# Fitting a minibinder to a DUF3136 protein

The surface covered by this binder is mostly helical, with a patch of alanine, leucine, cysteine and tyrosine side chains bordered by arginines. It belongs to the target, a DUF3136 domain-containing protein from Cyanobacteriota.

Target sequence: MLTAGKVPTIGDLEAGFSTYCQALRRLVAEGRDVESIRRTLCWDYLSRLHTSIPQSYRSPDDLLQRYKRNPTPTRSN

Starting minibinder, 71 residues: SNEDEGLSKEEKMAIYLEVKSLFVDILASPGPKSKEEIEKRFQEIIKGFSERQIRFAIKVFERDSREMGLF

All structures and effects described here come from a predictive model and may not match real binding. Each step makes one or two swaps in the working design, the best binder so far.

## The first helix and the loop beyond it

Step 1 puts proline in place of the binder's Ile26, which only grazes target Leu41. According to the structural model, the swap greatly decreases binding. No reliable bound arrangement emerges, perhaps because proline, lacking an amide hydrogen, disrupts the helix.

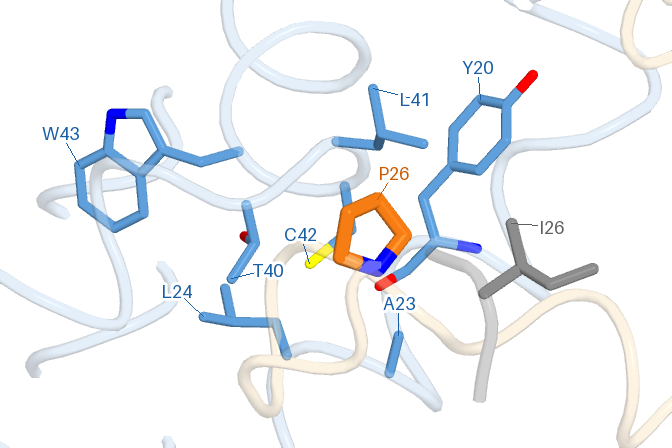
Proline (orange) in place of Ile26 (gray) is overlaid on the earlier pose, near target Leu41 and Cys42 (blue). In every panel, a dashed line is a polar contact in that particular model; the description keeps to bonds found in a majority of the models.

Step 2 tries isoleucine in place of binder Leu27, which nestles among target Thr19, Tyr20, Leu41, Cys42 and Tyr45 and forms backbone hydrogen bonds with Leu41 and Cys42. The change is predicted to hurt binding. The binder can no longer be placed with confidence, suggesting that a side chain branching closer to the backbone fits this pocket poorly.

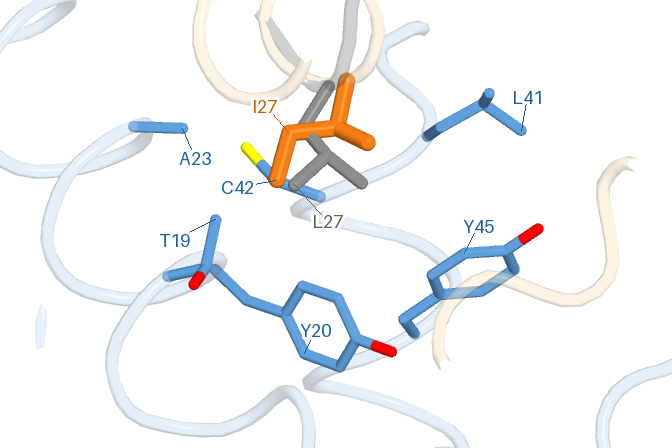
Isoleucine replaces binder Leu27 amid target Tyr20, Leu41, Cys42 and Tyr45.

Step 3 combines aspartate in place of Ser21, which brushes target Arg26, with glutamate in place of Pro30, which rests on target Arg39. The variant is expected to gain affinity, and both swaps enter the working design. Asp21 forms a salt bridge with Arg26, while Glu30 forms one with Arg39 and hydrogen-bonds to target Ser36. Complementary charge is a plausible reason, though neither swap can be credited alone.

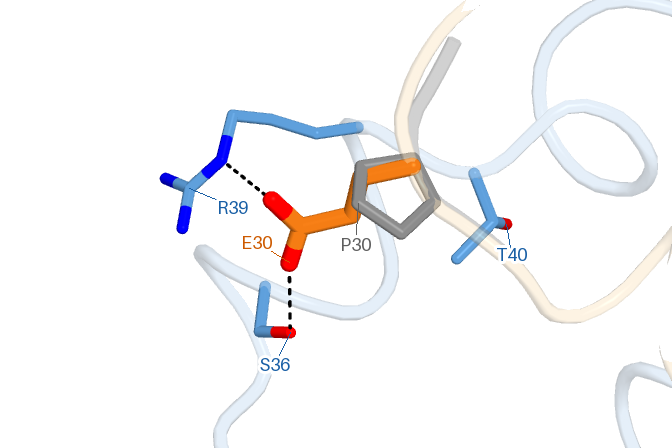
Glutamate replaces Pro30 beside target Ser36 and Arg39.

Step 4 puts leucine in place of Ala28, which lies against the target's Leu27. In the model, this seems to diminish affinity sharply. Leucine also reaches target Ala23 and Arg26, but binder Lys20 loses a hydrogen bond to target Thr19, and binder Val24 leaves target Gln22. The added bulk may shift the helix.

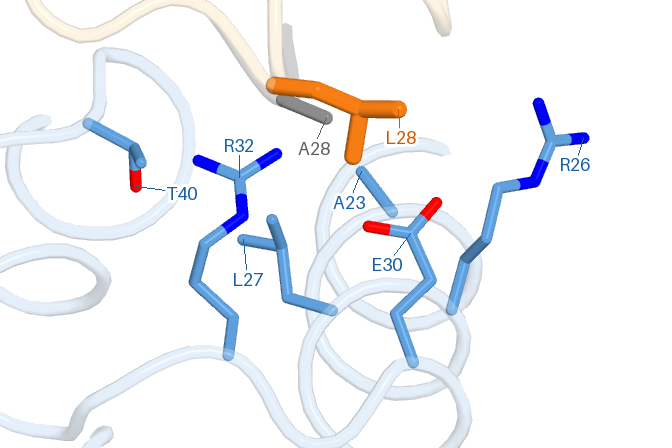
Leucine replaces Ala28 near target Ala23, Arg26 and Leu27.

Step 5 reverses a charge, with lysine in place of binder Glu30, the partner of target Ser36 and Arg39. According to the model, binding is essentially unaffected, and glutamate stays. Lysine gives up those interactions and sits near the positive Arg39, so the salt bridge here probably contributes little.

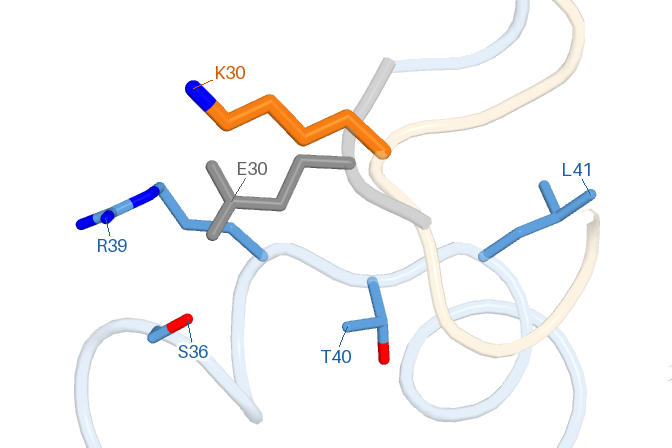
Lysine replaces binder Glu30 beside target Ser36 and Arg39.

## The third helix and the loop at Ser29

Step 6 places phenylalanine in place of Glu67, which touches target Ala15. The change helps predicted binding and is kept. The ring also touches Ala15, so no new partner explains the gain, although a nonpolar side chain may suit that methyl group better than a carboxylate does.

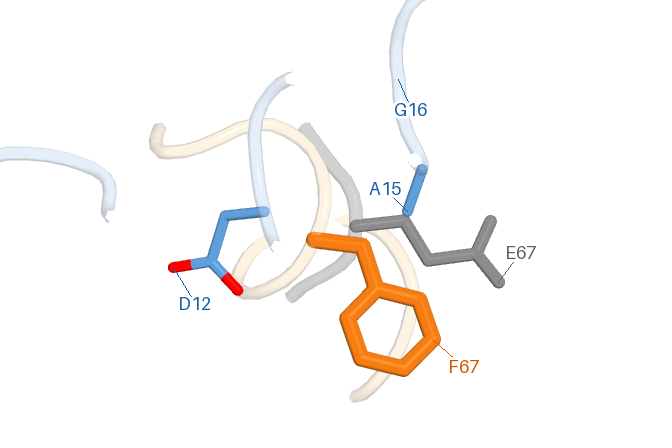
Phenylalanine replaces Glu67 near target Asp12, Ala15 and Gly16.

Step 7 tries lysine in place of Ser29, whose backbone hydrogen-bonds to that of target Leu41. The variant is predicted to gain affinity and becomes the working design. The backbone bond persists, and binder Lys33 now engages the target, lying against Leu41 and hydrogen-bonding to Tyr45 and the Lys6 backbone. The benefit may be indirect, through the shape of the loop.

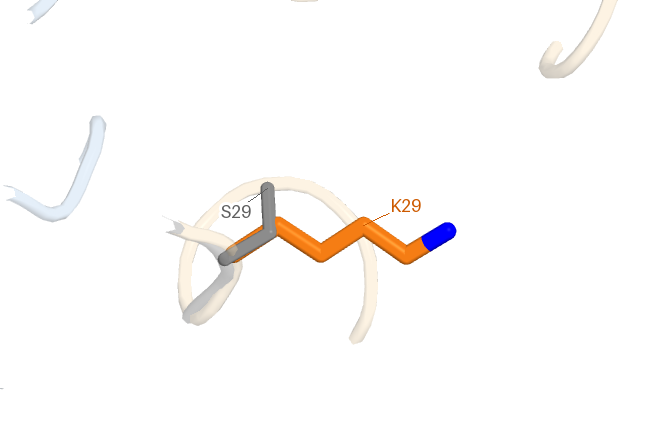
Lysine replaces Ser29, with no target residue near enough to draw.

Step 8 puts tryptophan in place of Phe67, which by now covers target Ala15, Gly16, Thr19 and Tyr20 and hydrogen-bonds to Tyr20 through its backbone. This seems to diminish computed affinity greatly. Tryptophan extends to target Asp12 but loses the Tyr20 bond, and binder Glu30 and Lys33 lose hydrogen bonds too. The ring is probably too large for the site.

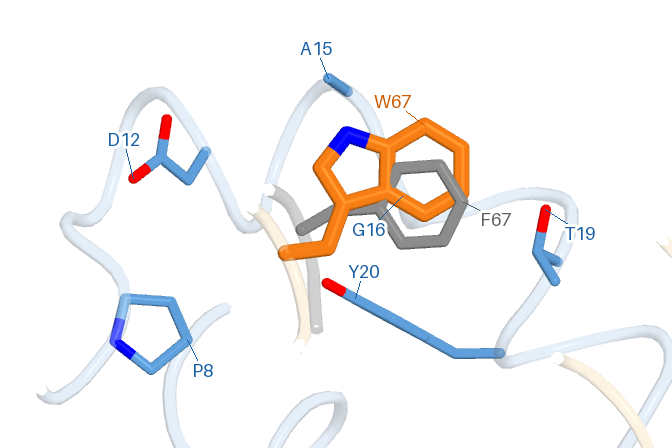
Tryptophan replaces Phe67 against target Asp12, Ala15, Gly16, Thr19 and Tyr20.

Step 9 tests valine in place of Pro32, a loop residue with no lasting target contact. According to the model, the swap decreases binding. Valine finds no steady partner either, and neighboring Lys33 loses its hydrogen bonds to the target. Proline's rigidity may help position that lysine.

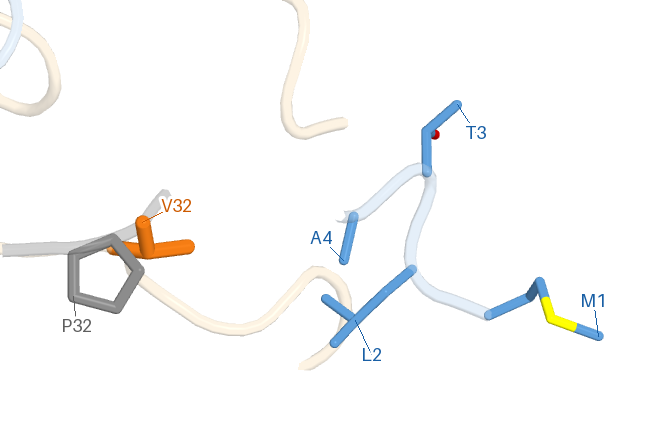
Valine replaces Pro32 near target Met1 through Ala4.

## The face of the first helix and the binder's C-terminal end

Step 10 pairs glutamate in place of Val24, which sits against target Gln22, Ala23 and Arg26, with phenylalanine in place of Ile26, at the edge of target Leu41. Together they badly hurt predicted binding. Glu24 meets target Thr19 and forms a salt bridge with Arg26, and Phe26 leans on Leu41. Losing valine's snug fit may outweigh these gains, but the two effects cannot be separated.

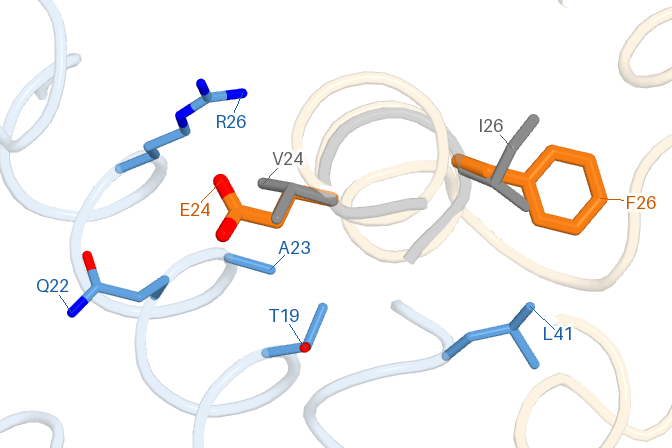
Glutamate and phenylalanine replace Val24 and Ile26 near target Thr19, Arg26 and Leu41.

Step 11 puts glutamine in place of Gly69, which skims target Lys6, Pro8 and Tyr45. The variant is expected to lose a great deal of affinity. Glutamine contacts Pro8 and hydrogen-bonds to Tyr45, while binder Lys33 lets go of target Lys6 and Leu41. A side chain here may crowd the lysine.

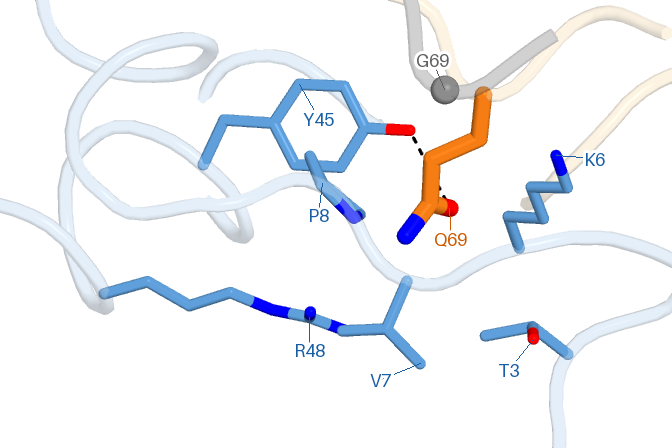
Glutamine replaces Gly69 among target Lys6, Pro8 and Tyr45.

Step 12 tries methionine in place of Arg66, which lies against target Asp12 in a salt bridge. This seems to diminish modelled affinity severely. Methionine hardly reaches Asp12, and binder Lys33 loses its target contacts. The charge pair likely anchors this end of the binder.

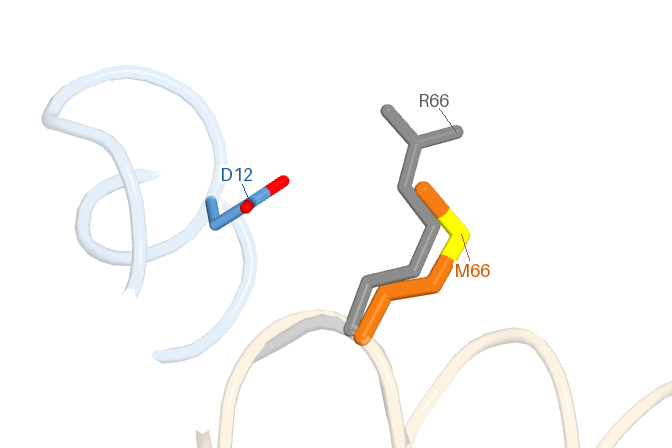
Methionine replaces Arg66 opposite target Asp12.

## Contact residues and their surroundings

Step 13 combines valine in place of Pro32 with glycine in place of Ser65, two positions without steady target contact. According to the model, the pair decreases binding. Val32 grazes target Leu41 and Gly65 gains no partner, while binder Leu27 loses its backbone bond to Leu41 and binder Lys33 loosens. Valine alone is already unfavorable, so glycine's part is unclear.

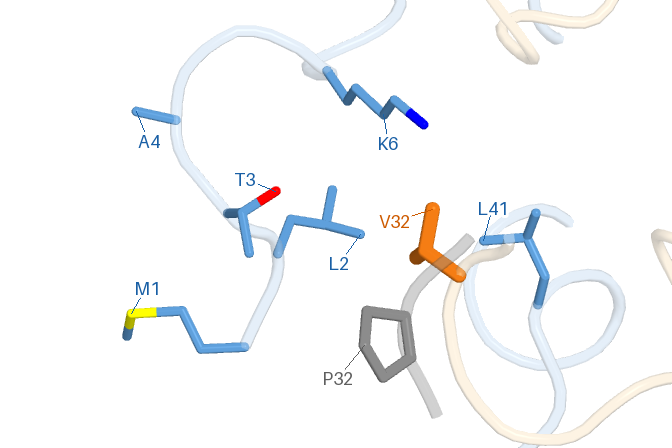
Valine replaces Pro32 near target Met1, Lys6 and Leu41.

Step 14 puts alanine in place of Val24, the neighbor of target Gln22, Ala23 and Arg26, along with valine in place of the noncontacting Pro32. The change is computed to hurt binding greatly. Alanine falls short of Arg26, and binder Lys29 loses its backbone bond to target Leu41. The drop exceeds that for Val32 alone, suggesting that the bulk of Val24 matters.

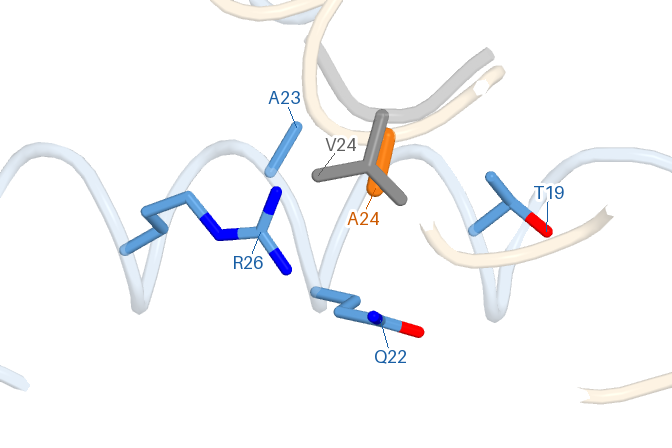
Alanine replaces Val24 beside target Gln22, Ala23 and Arg26.

Step 15 repeats alanine in place of Val24 on that same patch, adding lysine in place of Glu18, which has no regular target partner. The variant is predicted to lose affinity steeply. Lys18 makes no stable contact, and alanine again misses target Arg26. Reduced packing is a likely shared cause, though the charge reversal may contribute.

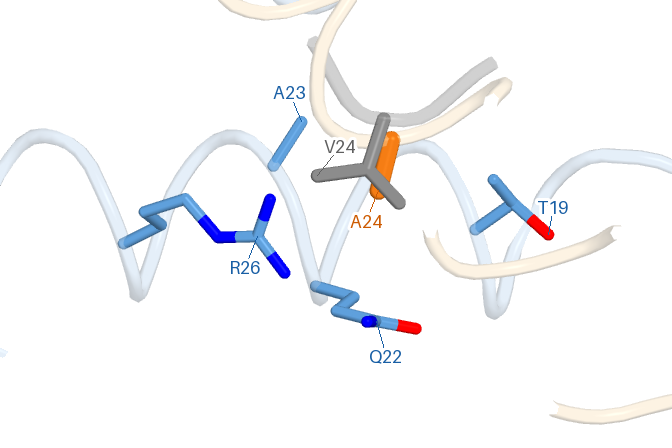
Alanine replaces Val24 facing target Thr19, Gln22, Ala23 and Arg26.

Step 16 puts glycine in place of Lys20, which touches target Thr19 and hydrogen-bonds to target Gln22, and isoleucine in place of Phe67, which spans target Ala15 to Tyr20. The pair seems to diminish predicted affinity drastically. Gly20 holds no steady contact, and Ile67 retains only Ala15. Either loss could explain the result.

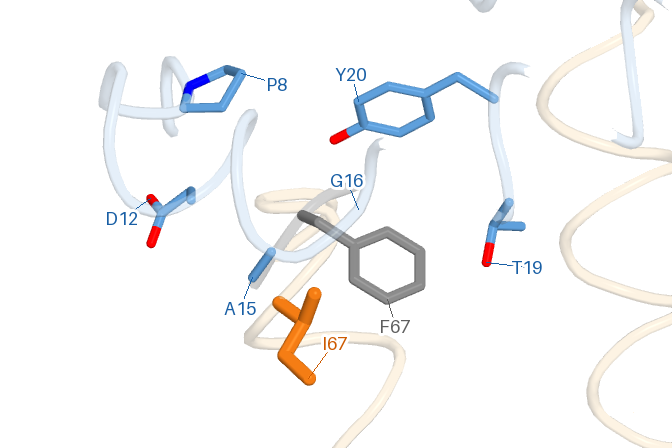
Isoleucine replaces Phe67 near target Ala15, Gly16, Thr19 and Tyr20.

Step 17 returns to leucine in place of Ala28, against the target's Leu27, now with Lys29 and Phe67 in the binder. According to the model, the swap decreases binding. Leucine again adds target Ala23 and Arg26, this time with nothing lost elsewhere. The contacts do not explain the decline, though crowding would fit both attempts.

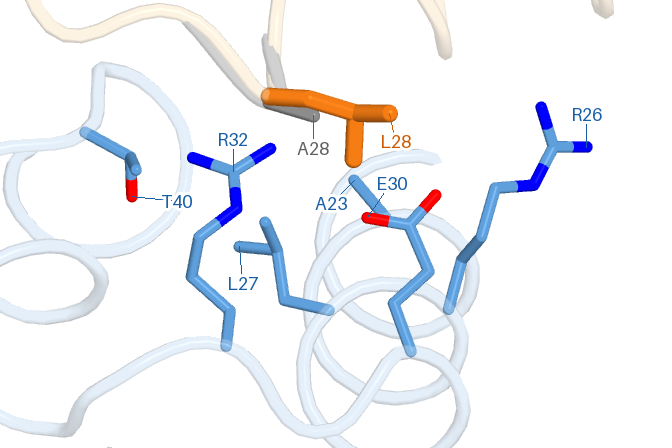
Leucine replaces Ala28 against target Ala23, Arg26 and Leu27.

## The whole interface

The best design is the one from step 7, carrying Asp21, Lys29, Glu30 and Phe67. It is predicted to bind far better than the start, with a confidently modelled interface.

Final sequence: SNEDEGLSKEEKMAIYLEVKDLFVDILAKEGPKSKEEIEKRFQEIIKGFSERQIRFAIKVFERDSRFMGLF

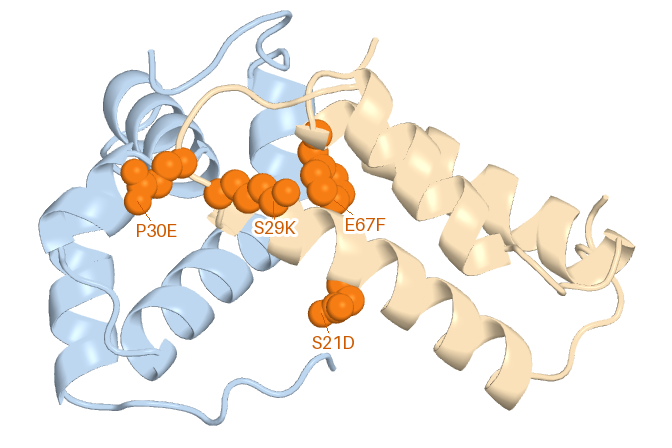
The final complex shows the target in pale blue, the binder in pale orange and the changed side chains as orange spheres.

The predictions favor closely sized nonpolar side chains on the binder: leucine at 27 in the target's Tyr20, Leu41 and Tyr45 pocket, valine at 24, a small alanine at 28, and phenylalanine at 67 along target Ala15 to Tyr20. They also favor arginine at 66, facing target Asp12. Acids at binder positions 21 and 30 are favored as a pair opposite the target's arginines, although 30 tolerates lysine.

In the binder's loops, the model prefers Lys29, Pro32 and Gly69, which appear to let Lys33 reach target Lys6, Leu41 and Tyr45. It disfavors proline at 26, isoleucine at 27, tryptophan at 67 and added bulk at 28 or 69. Extra local contacts often come with lower predicted affinity here, so a swap is best judged across the whole interface.